The binder covers a patch of the bromodomain of Zmynd8, a MYND-type zinc finger-containing chromatin reader from Drosophila melanogaster. This surface is built from helices and neighbouring loops, and it mixes aromatic, aliphatic, polar and charged side chains.

The target's sequence is: VSVDLLSQLLSFALDRMKHVRGAHKLRSPLEVFPLTYKKFFVNPVSFESLAQCIRNGAYQSTDEFLSEVKWIQHNALILDAGDAKVEQASKAVVKVCRQEANEI

The starting design is a minibinder of 94 residues: SLEEAEKVKKEFEKLKKQIKEELKEFKKEIKKPLSPEEFEKMAIKENEKLIILYFELRKIKKKLTPEQKKKIPKLQEELRKVQIEAARELKRRR

Here is the predicted structure of the unmutated complex.
């Protein structure tokens, strides 16, 4: 699969992920701690940074994309530890990503 | 070349070892009876070390074989587990 075709398919997957119930609750470290996020977050992945990386052709496989998506779940759990709706939304986003990756 | 592949392999193994050693140290620090303020400073310092090491790992990732790349997700999970442990412990101490 060409990188261009992969990028189009990943863009579709990302759109599906953003429409998961509660996905907007998955906060970005960049939006919450713009000045200090580098001190807390090893990998401050967000929906926006994923979109930018897809546009730049940064991903060579669906496994690479899924690996980065798991950081969104992690970062959201760090930001909102103990919030059941955030936990549910993060799991659902990862599940949708895996489902879409399997169809590619 | 075979020489470059061996150099990358050594670099990868070194970074994996360094990350695992830092995670072990971080776990030890989590258990210490630090005040909430001291704990937060410790966690920031340990996270800065992980950020440097993870950045170095990302720099060589494109040079890794598929077999080497398959080992990264487990290392990422280990790292995330320690960070969550630290975050939960800080919350308990406050």
């Amino acid at each position: 699969v060409s990188v261009d075709l992969l990028s189009q398919l990943l863009s579709f997957a990302l759109d599906r992920m953003k429409h998961v119930r509660g996905a907007h609750k998955l906060r970005s470290p960049l939006e919450v701690f713009p000045l200090t996020y580098k001190k807390f977050f090893v990998n401050p992945v967000s929906f926006e940074s994923l979109a930018q990386c897809i546009r730049n052709g940064a991903y060579q496989s669906t496994d690479e994309f899924l690996s980065e998506v798991k950081w969104i779940q992690h970062n959201a759990l760090i930001l909102d530890a103990g919030d059941a709706k955030v936990e549910q939304a993060s799991k659902a986003v990862v599940k949708v990503c895996r489902q879409e990756a399997n169809e590619i | 070349s075979l020489e470059e592949a061996e150099k990358v392999k050594k670099e990868f193994e070194k970074l994996k070892k360094q990350i695992k050693e830092e995670l072990k140290e971080f776990k030890k620090e989590i258990k210490k009876p630090l005040s909430p303020e001291e704990f937060e400073k410790m966690a920031i310092k340990e996270n800065e070390k992980l950020i440097i090491l993870y950045f170095e790992l990302r720099k060589i990732k494109k040079k890794l074989t598929p077999e080497q790349k398959k080992k990264i997700p487990k290392l990422q999970e280990e790292l995330r587990k320690v960070q969550i442990e630290a975050a939960r412990e800080l919350k308990r101490r406050r």

Each round makes one or more changes to the binder and compares the variant with the reference, the best design so far. Every structure here, and every gain, loss or tie, is estimated by computation rather than measured.

What do Y54F and Q83E do to the starting design?

Predicted affinity falls sharply. In the reference, Y54 on helix 2 rests against target V42, N43 and W71, while Q83 on helix 3 hydrogen-bonds to the target's H74 and F40 backbone. The variant cannot be placed reliably on the target. Losing the tyrosine hydroxyl or trading an amide donor for a negative charge could each be responsible.

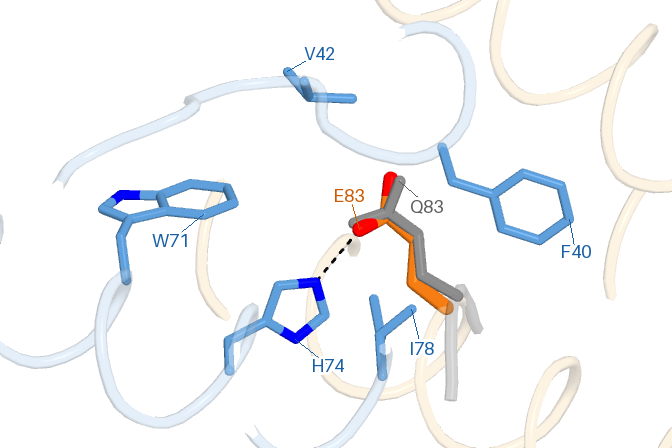
Q83E beside target F40, V42, W71, H74 and I78, with the old side chain gray, the new one orange and target residues blue. Each close-up shows one of several predicted models, with close polar atoms joined by dashes; the text goes by what most predictions agree on, which may be fewer bonds.

How does the binder fare with N47Y and K61I?

It underperforms in silico. Both positions are on helix 2, where N47 grazes target K39 and F40, and K61 grazes target E64. No dependable binding arrangement emerges with the more hydrophobic replacements, so neither can be singled out.

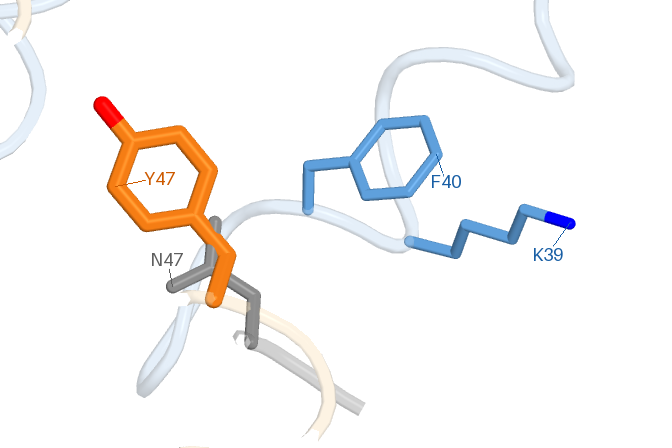
N47Y near target K39 and F40.

What happens when N47Q is paired with L79F?

Predicted affinity falls a long way. N47 has only marginal contacts, but L79 on helix 3 sits against target V42 and W71. A phenyl ring may be too bulky there, although the modelled complex is too uncertain to confirm this.

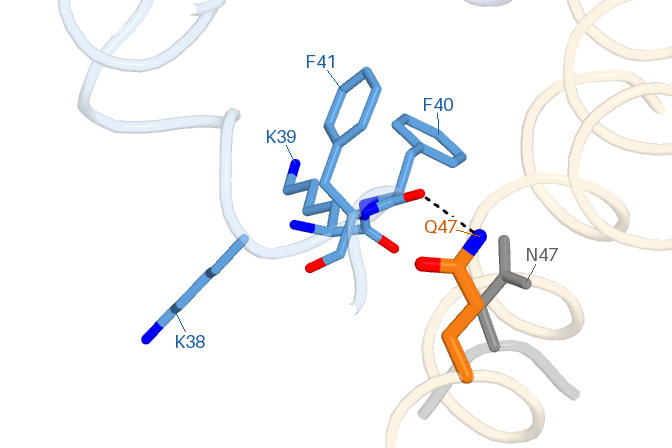
N47Q alongside target K38, K39, F40 and F41.

What is the effect of F55Q?

Predicted affinity rises greatly, and this variant becomes the reference. Neither side chain at this helix 2 position keeps in contact with the target, so direct contacts do not explain the gain. A polar amide may suit the binder's own surroundings better than an aromatic ring.

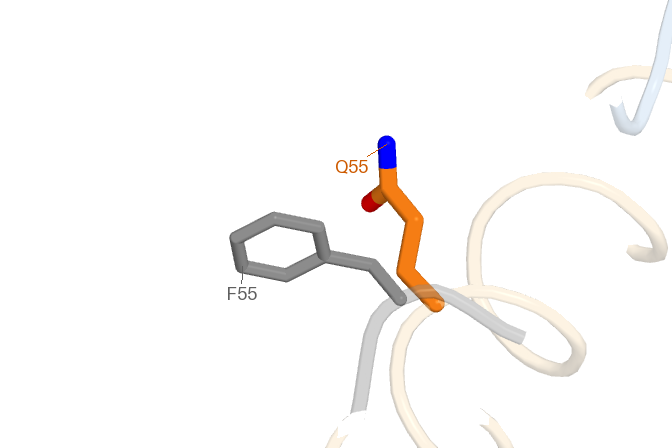
F55Q, with no target residue close enough to draw.

With F55Q carried forward, what does R58P do?

The variant underperforms in silico. R58 brushes target N43, whereas proline makes no lasting contact, and binder Y54 loses a hydrogen bond to target W71. Proline lacks a backbone hydrogen-bond donor and may distort helix 2.

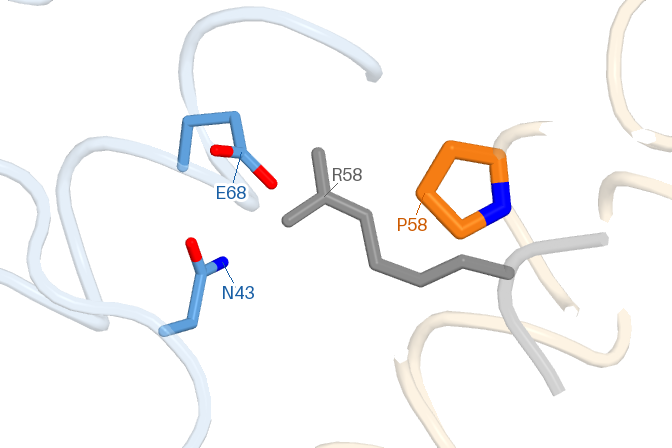
R58P near target N43 and E68.

How do L79I and A87S compare with the reference?

Together they outperform it in silico, and both are kept. On helix 3, L79 now lies against target V42 alone, while isoleucine also reaches W71; serine at 87 loosens the contact with target I78. Binder K61 gains a salt bridge to target E68, binder Q76 hydrogen-bonds to that same glutamate, and binder P73 settles against target S67. Meanwhile, binder Y54 lets go of target W71, and binder K91 loses its bond to the target's A81 backbone. Isoleucine's branching may seat the helix differently, but this round cannot separate the two changes.

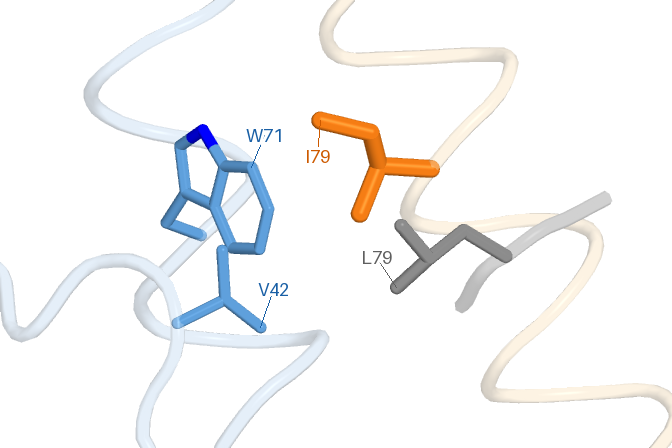
L79I beside target V42 and W71.

What does R58K do in this new reference?

Predicted affinity holds about steady. Lysine retains the positive charge and a light touch on target N43, giving up only a faint contact with target P44.

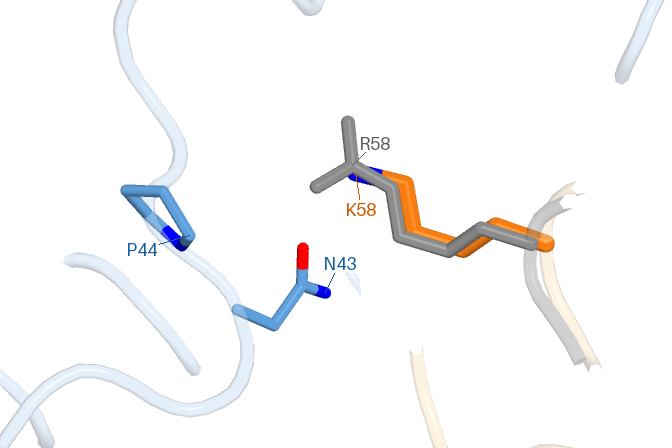
R58K near target N43 and P44.

What comes of combining L50M and K61Y on helix 2?

The result is roughly a tie in silico. Methionine fits more closely against target V42, while tyrosine swaps the salt bridge to target E68 for a hydrogen bond to target E64. Binder N47 and R58 gain hydrogen bonds, and binder I44 and I79 lose packing, so the effects may cancel.

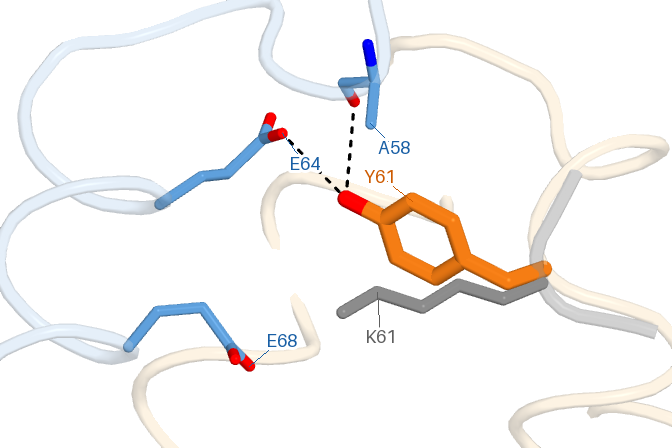
K61Y with target A58, E64 and E68.

How does the design respond to I72L?

It performs much like the reference in silico. These similar hydrophobic side chains occupy a helix 3 position with no persistent target contact. Binder K69 gains a hydrogen bond to the target's A58 backbone, without evident benefit.

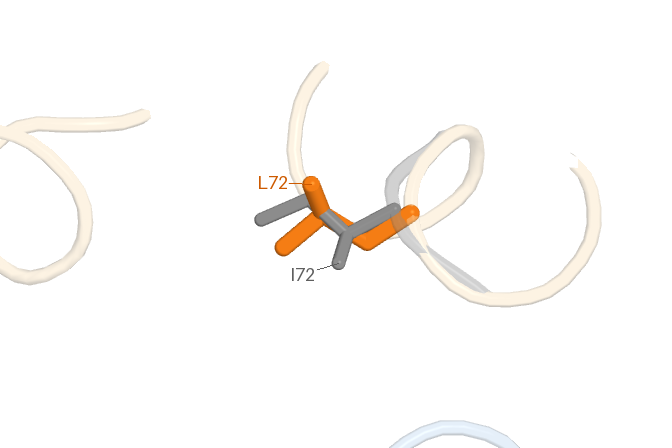
I72L, with no target residue near enough to show.

And if R58K is joined by P66K?

Predicted affinity is essentially unchanged. Lysine at 58 again skims target N43, and on helix 3 both proline and lysine at 66 only just reach target Q60.

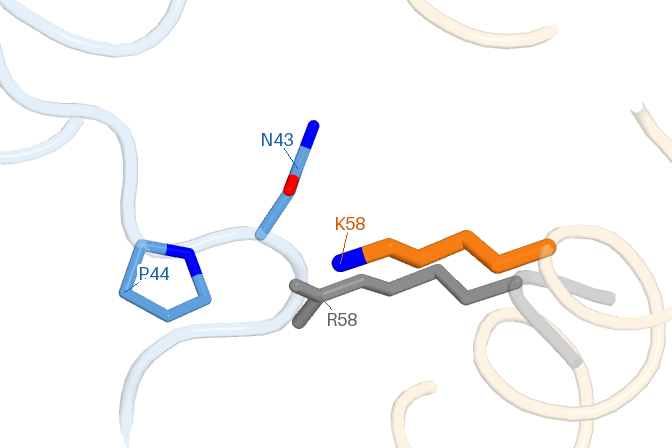
R58K shown with target N43 and P44.

Where does I44L leave the design?

About level with the reference in silico. Either isomer leans from helix 2 onto target F40, suggesting that this hydrophobic contact tolerates different branching.

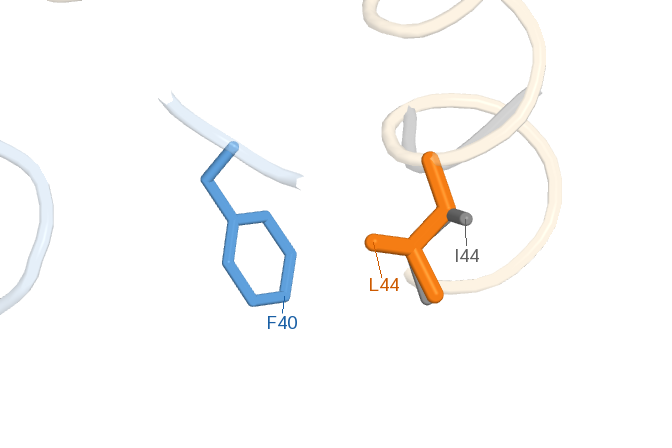
I44L next to target F40.

What follows from K49S and K81D?

Predicted affinity hardly moves. Position 49 on helix 2 and position 81 on helix 3 do not engage the target before or after, which probably explains why the shift in charge is tolerated.

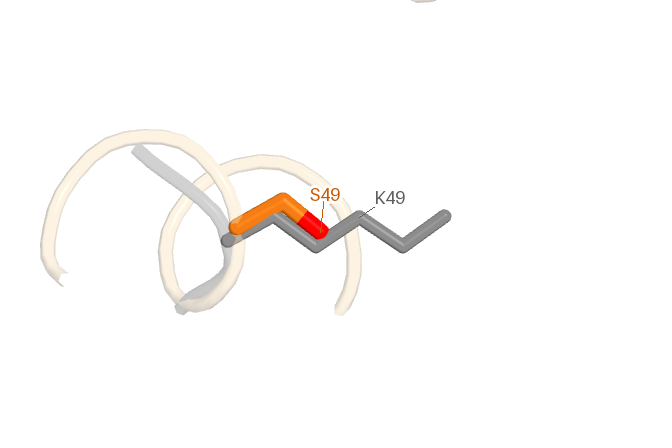
K49S, with no target residue within drawing distance.

What does Q76R do on helix 3?

Predicted affinity falls steeply. Q76 hydrogen-bonds to target S67 and E68 while lying against target W71, and the arginine variant finds no convincing placement. The longer, charged side chain may not fit a site that suits a neutral amide.

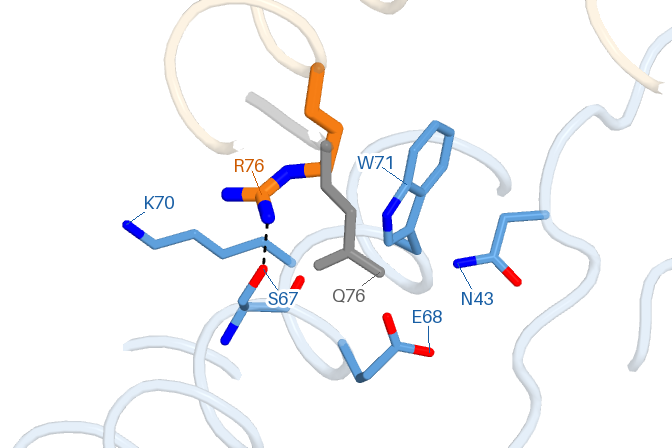
Q76R among target N43, S67, E68, K70 and W71.

How do the charge reversals K69E and E77K turn out?

They are about neutral in silico. On helix 3, position 69 loses glancing contacts with target A58, Q60 and E64, and position 77 stays out of the interface. Target E68 loses its bonds to binder K61 and Q76 but forms a salt bridge with binder R58, part of a rearrangement that may compensate.

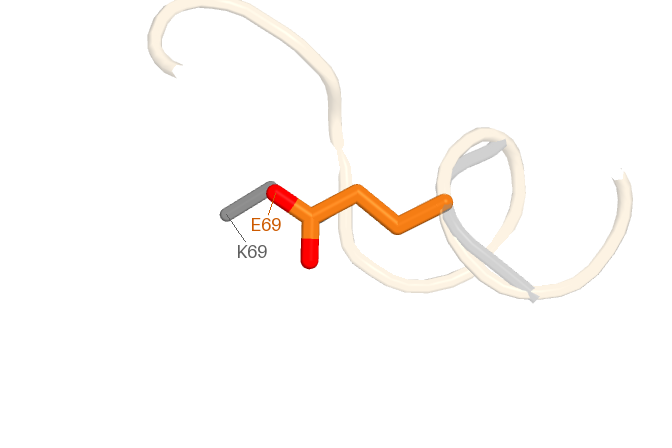
K69E, with the old binder laid onto the new pose and no target residue close enough to draw.

What about Q76A together with R80Y?

This pair underperforms by a wide margin in silico. R80, a turn along helix 3 from Q76, hydrogen-bonds to the target's S67 backbone and lies across target K70, W71 and H74, despite that lysine's like charge. Alanine cannot reproduce Q76's side-chain hydrogen bonds, and tyrosine lacks arginine's flexibility. Either could matter, but there is no trustworthy model of the new contacts.

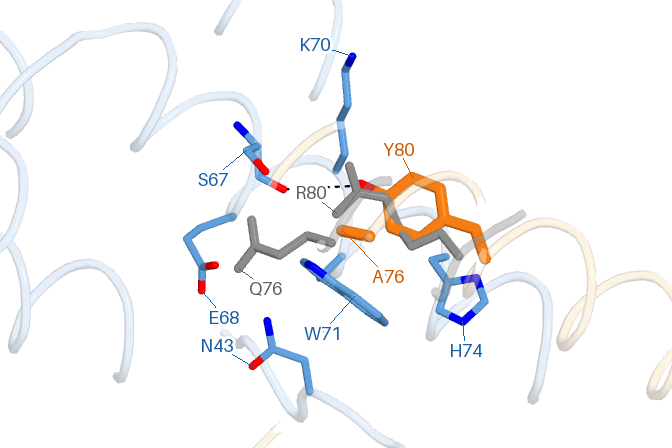
R80Y and Q76A with target S67, E68, K70, W71 and H74.

How does Y54F fare on its own?

Predicted affinity falls. Phenylalanine still meets target V42 and N43 and adds W71, but the hydrogen bond to N43 disappears. Binder K69 and Q76 gain hydrogen bonds, while binder K61 loses its salt bridge and binder I79 leaves target V42. The hydroxyl appears to contribute something that ring packing does not replace.

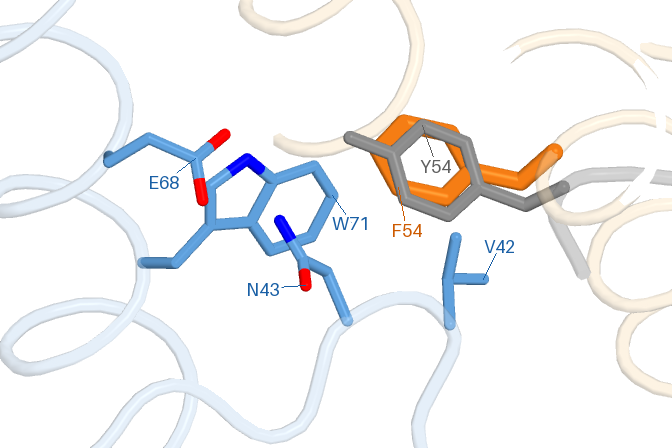
Y54F beside target V42, N43, E68 and W71.

What is the outcome of Q76E with R80F?

The variant heavily underperforms in silico. Glutamate keeps the contacts with target S67 and W71 but loses the bond to target E68, which it may repel. Phenylalanine preserves arginine's packing partners but cannot bond to the target's S67 backbone. Contacts also shift elsewhere, so the missing hydrogen bonds are only a plausible cause.

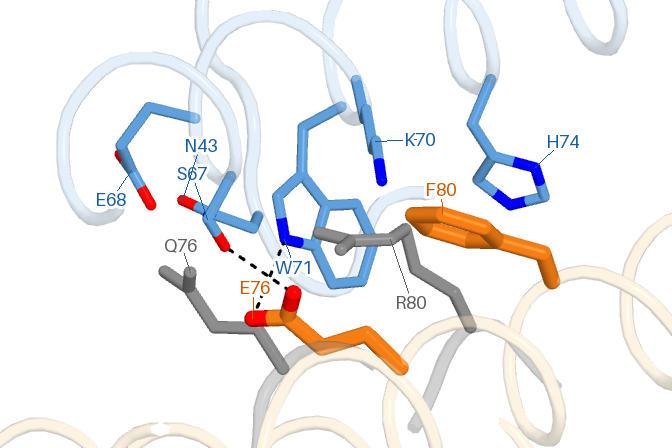
R80F and Q76E near target S67, E68, K70, W71 and H74.

What does L50E do on helix 2?

Predicted affinity falls. Both side chains make only slight contact with target V42, but binder K61 loses its salt bridge to target E68. Since methionine was tolerated here in a paired change, the cost may come from placing a charge beside a nonpolar surface.

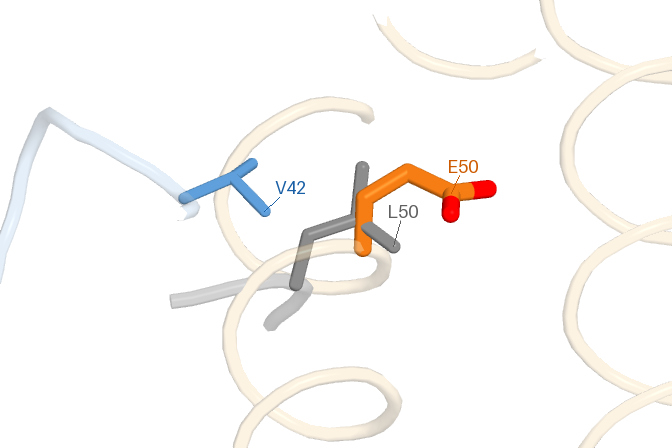
L50E next to target V42.

How do the binder changes K70Q and Q76T perform?

They underperform greatly in silico. Binder position 70 has no stable target contact in either form. Threonine at 76 stays against target W71 but loses the hydrogen bonds to target S67 and E68, and binder I79 slips off W71 amid other shifts. Threonine's shorter reach is the likelier cause, though it is not tested alone.

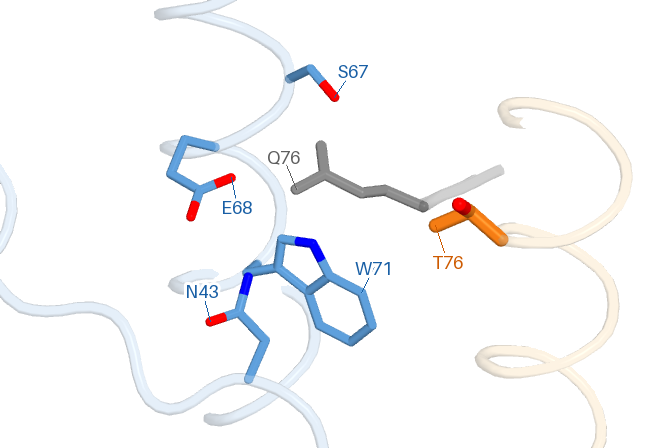
Q76T among target N43, S67, E68 and W71.

Which design comes out best overall?

The variant carrying F55Q, L79I and A87S far outperforms the start in silico, and its interface is predicted with confidence. Its sequence is: SLEEAEKVKKEFEKLKKQIKEELKEFKKEIKKPLSPEEFEKMAIKENEKLIILYQELRKIKKKLTPEQKKKIPKLQEEIRKVQIEASRELKRRR

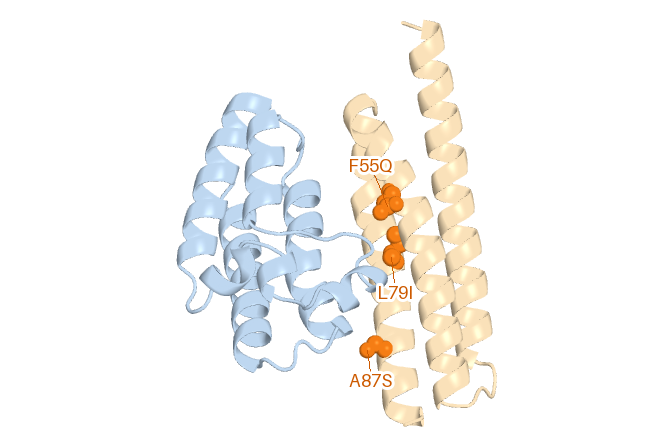
The whole final complex, with the target pale blue, the binder pale orange and the side chains that differ from the start as orange spheres.

What does this target want from a binder?

The predictions favor hydrophobic packing combined with well-placed hydrogen bonds. On helix 2, that means isoleucine or leucine at 44 against target F40, I51 against target F41 and V42, and a tyrosine at 54 that both packs and bonds to target N43. Binder K61 pairs with target E68, although some variants that form other contacts lose this bridge at no predicted cost.

On helix 3, they favor glutamine at 76 linking target S67 and E68, and an aliphatic residue at 79 against target V42 and W71. Arginine at 80 lies across target W71 and H74, and binder Q83 and I84 meet that histidine through a hydrogen bond and packing. The evidence for 79, 80 and 83 comes only from paired changes, and I51 and I84 are never varied. Away from direct contact, glutamine is strongly preferred to phenylalanine at binder position 55.

The predictions argue against replacing binder Q76, removing the Y54 hydroxyl, or placing proline at 58 or glutamate at 50. More tentatively, they also disfavor aromatic rings at 79 and 80 and a negative charge at 83.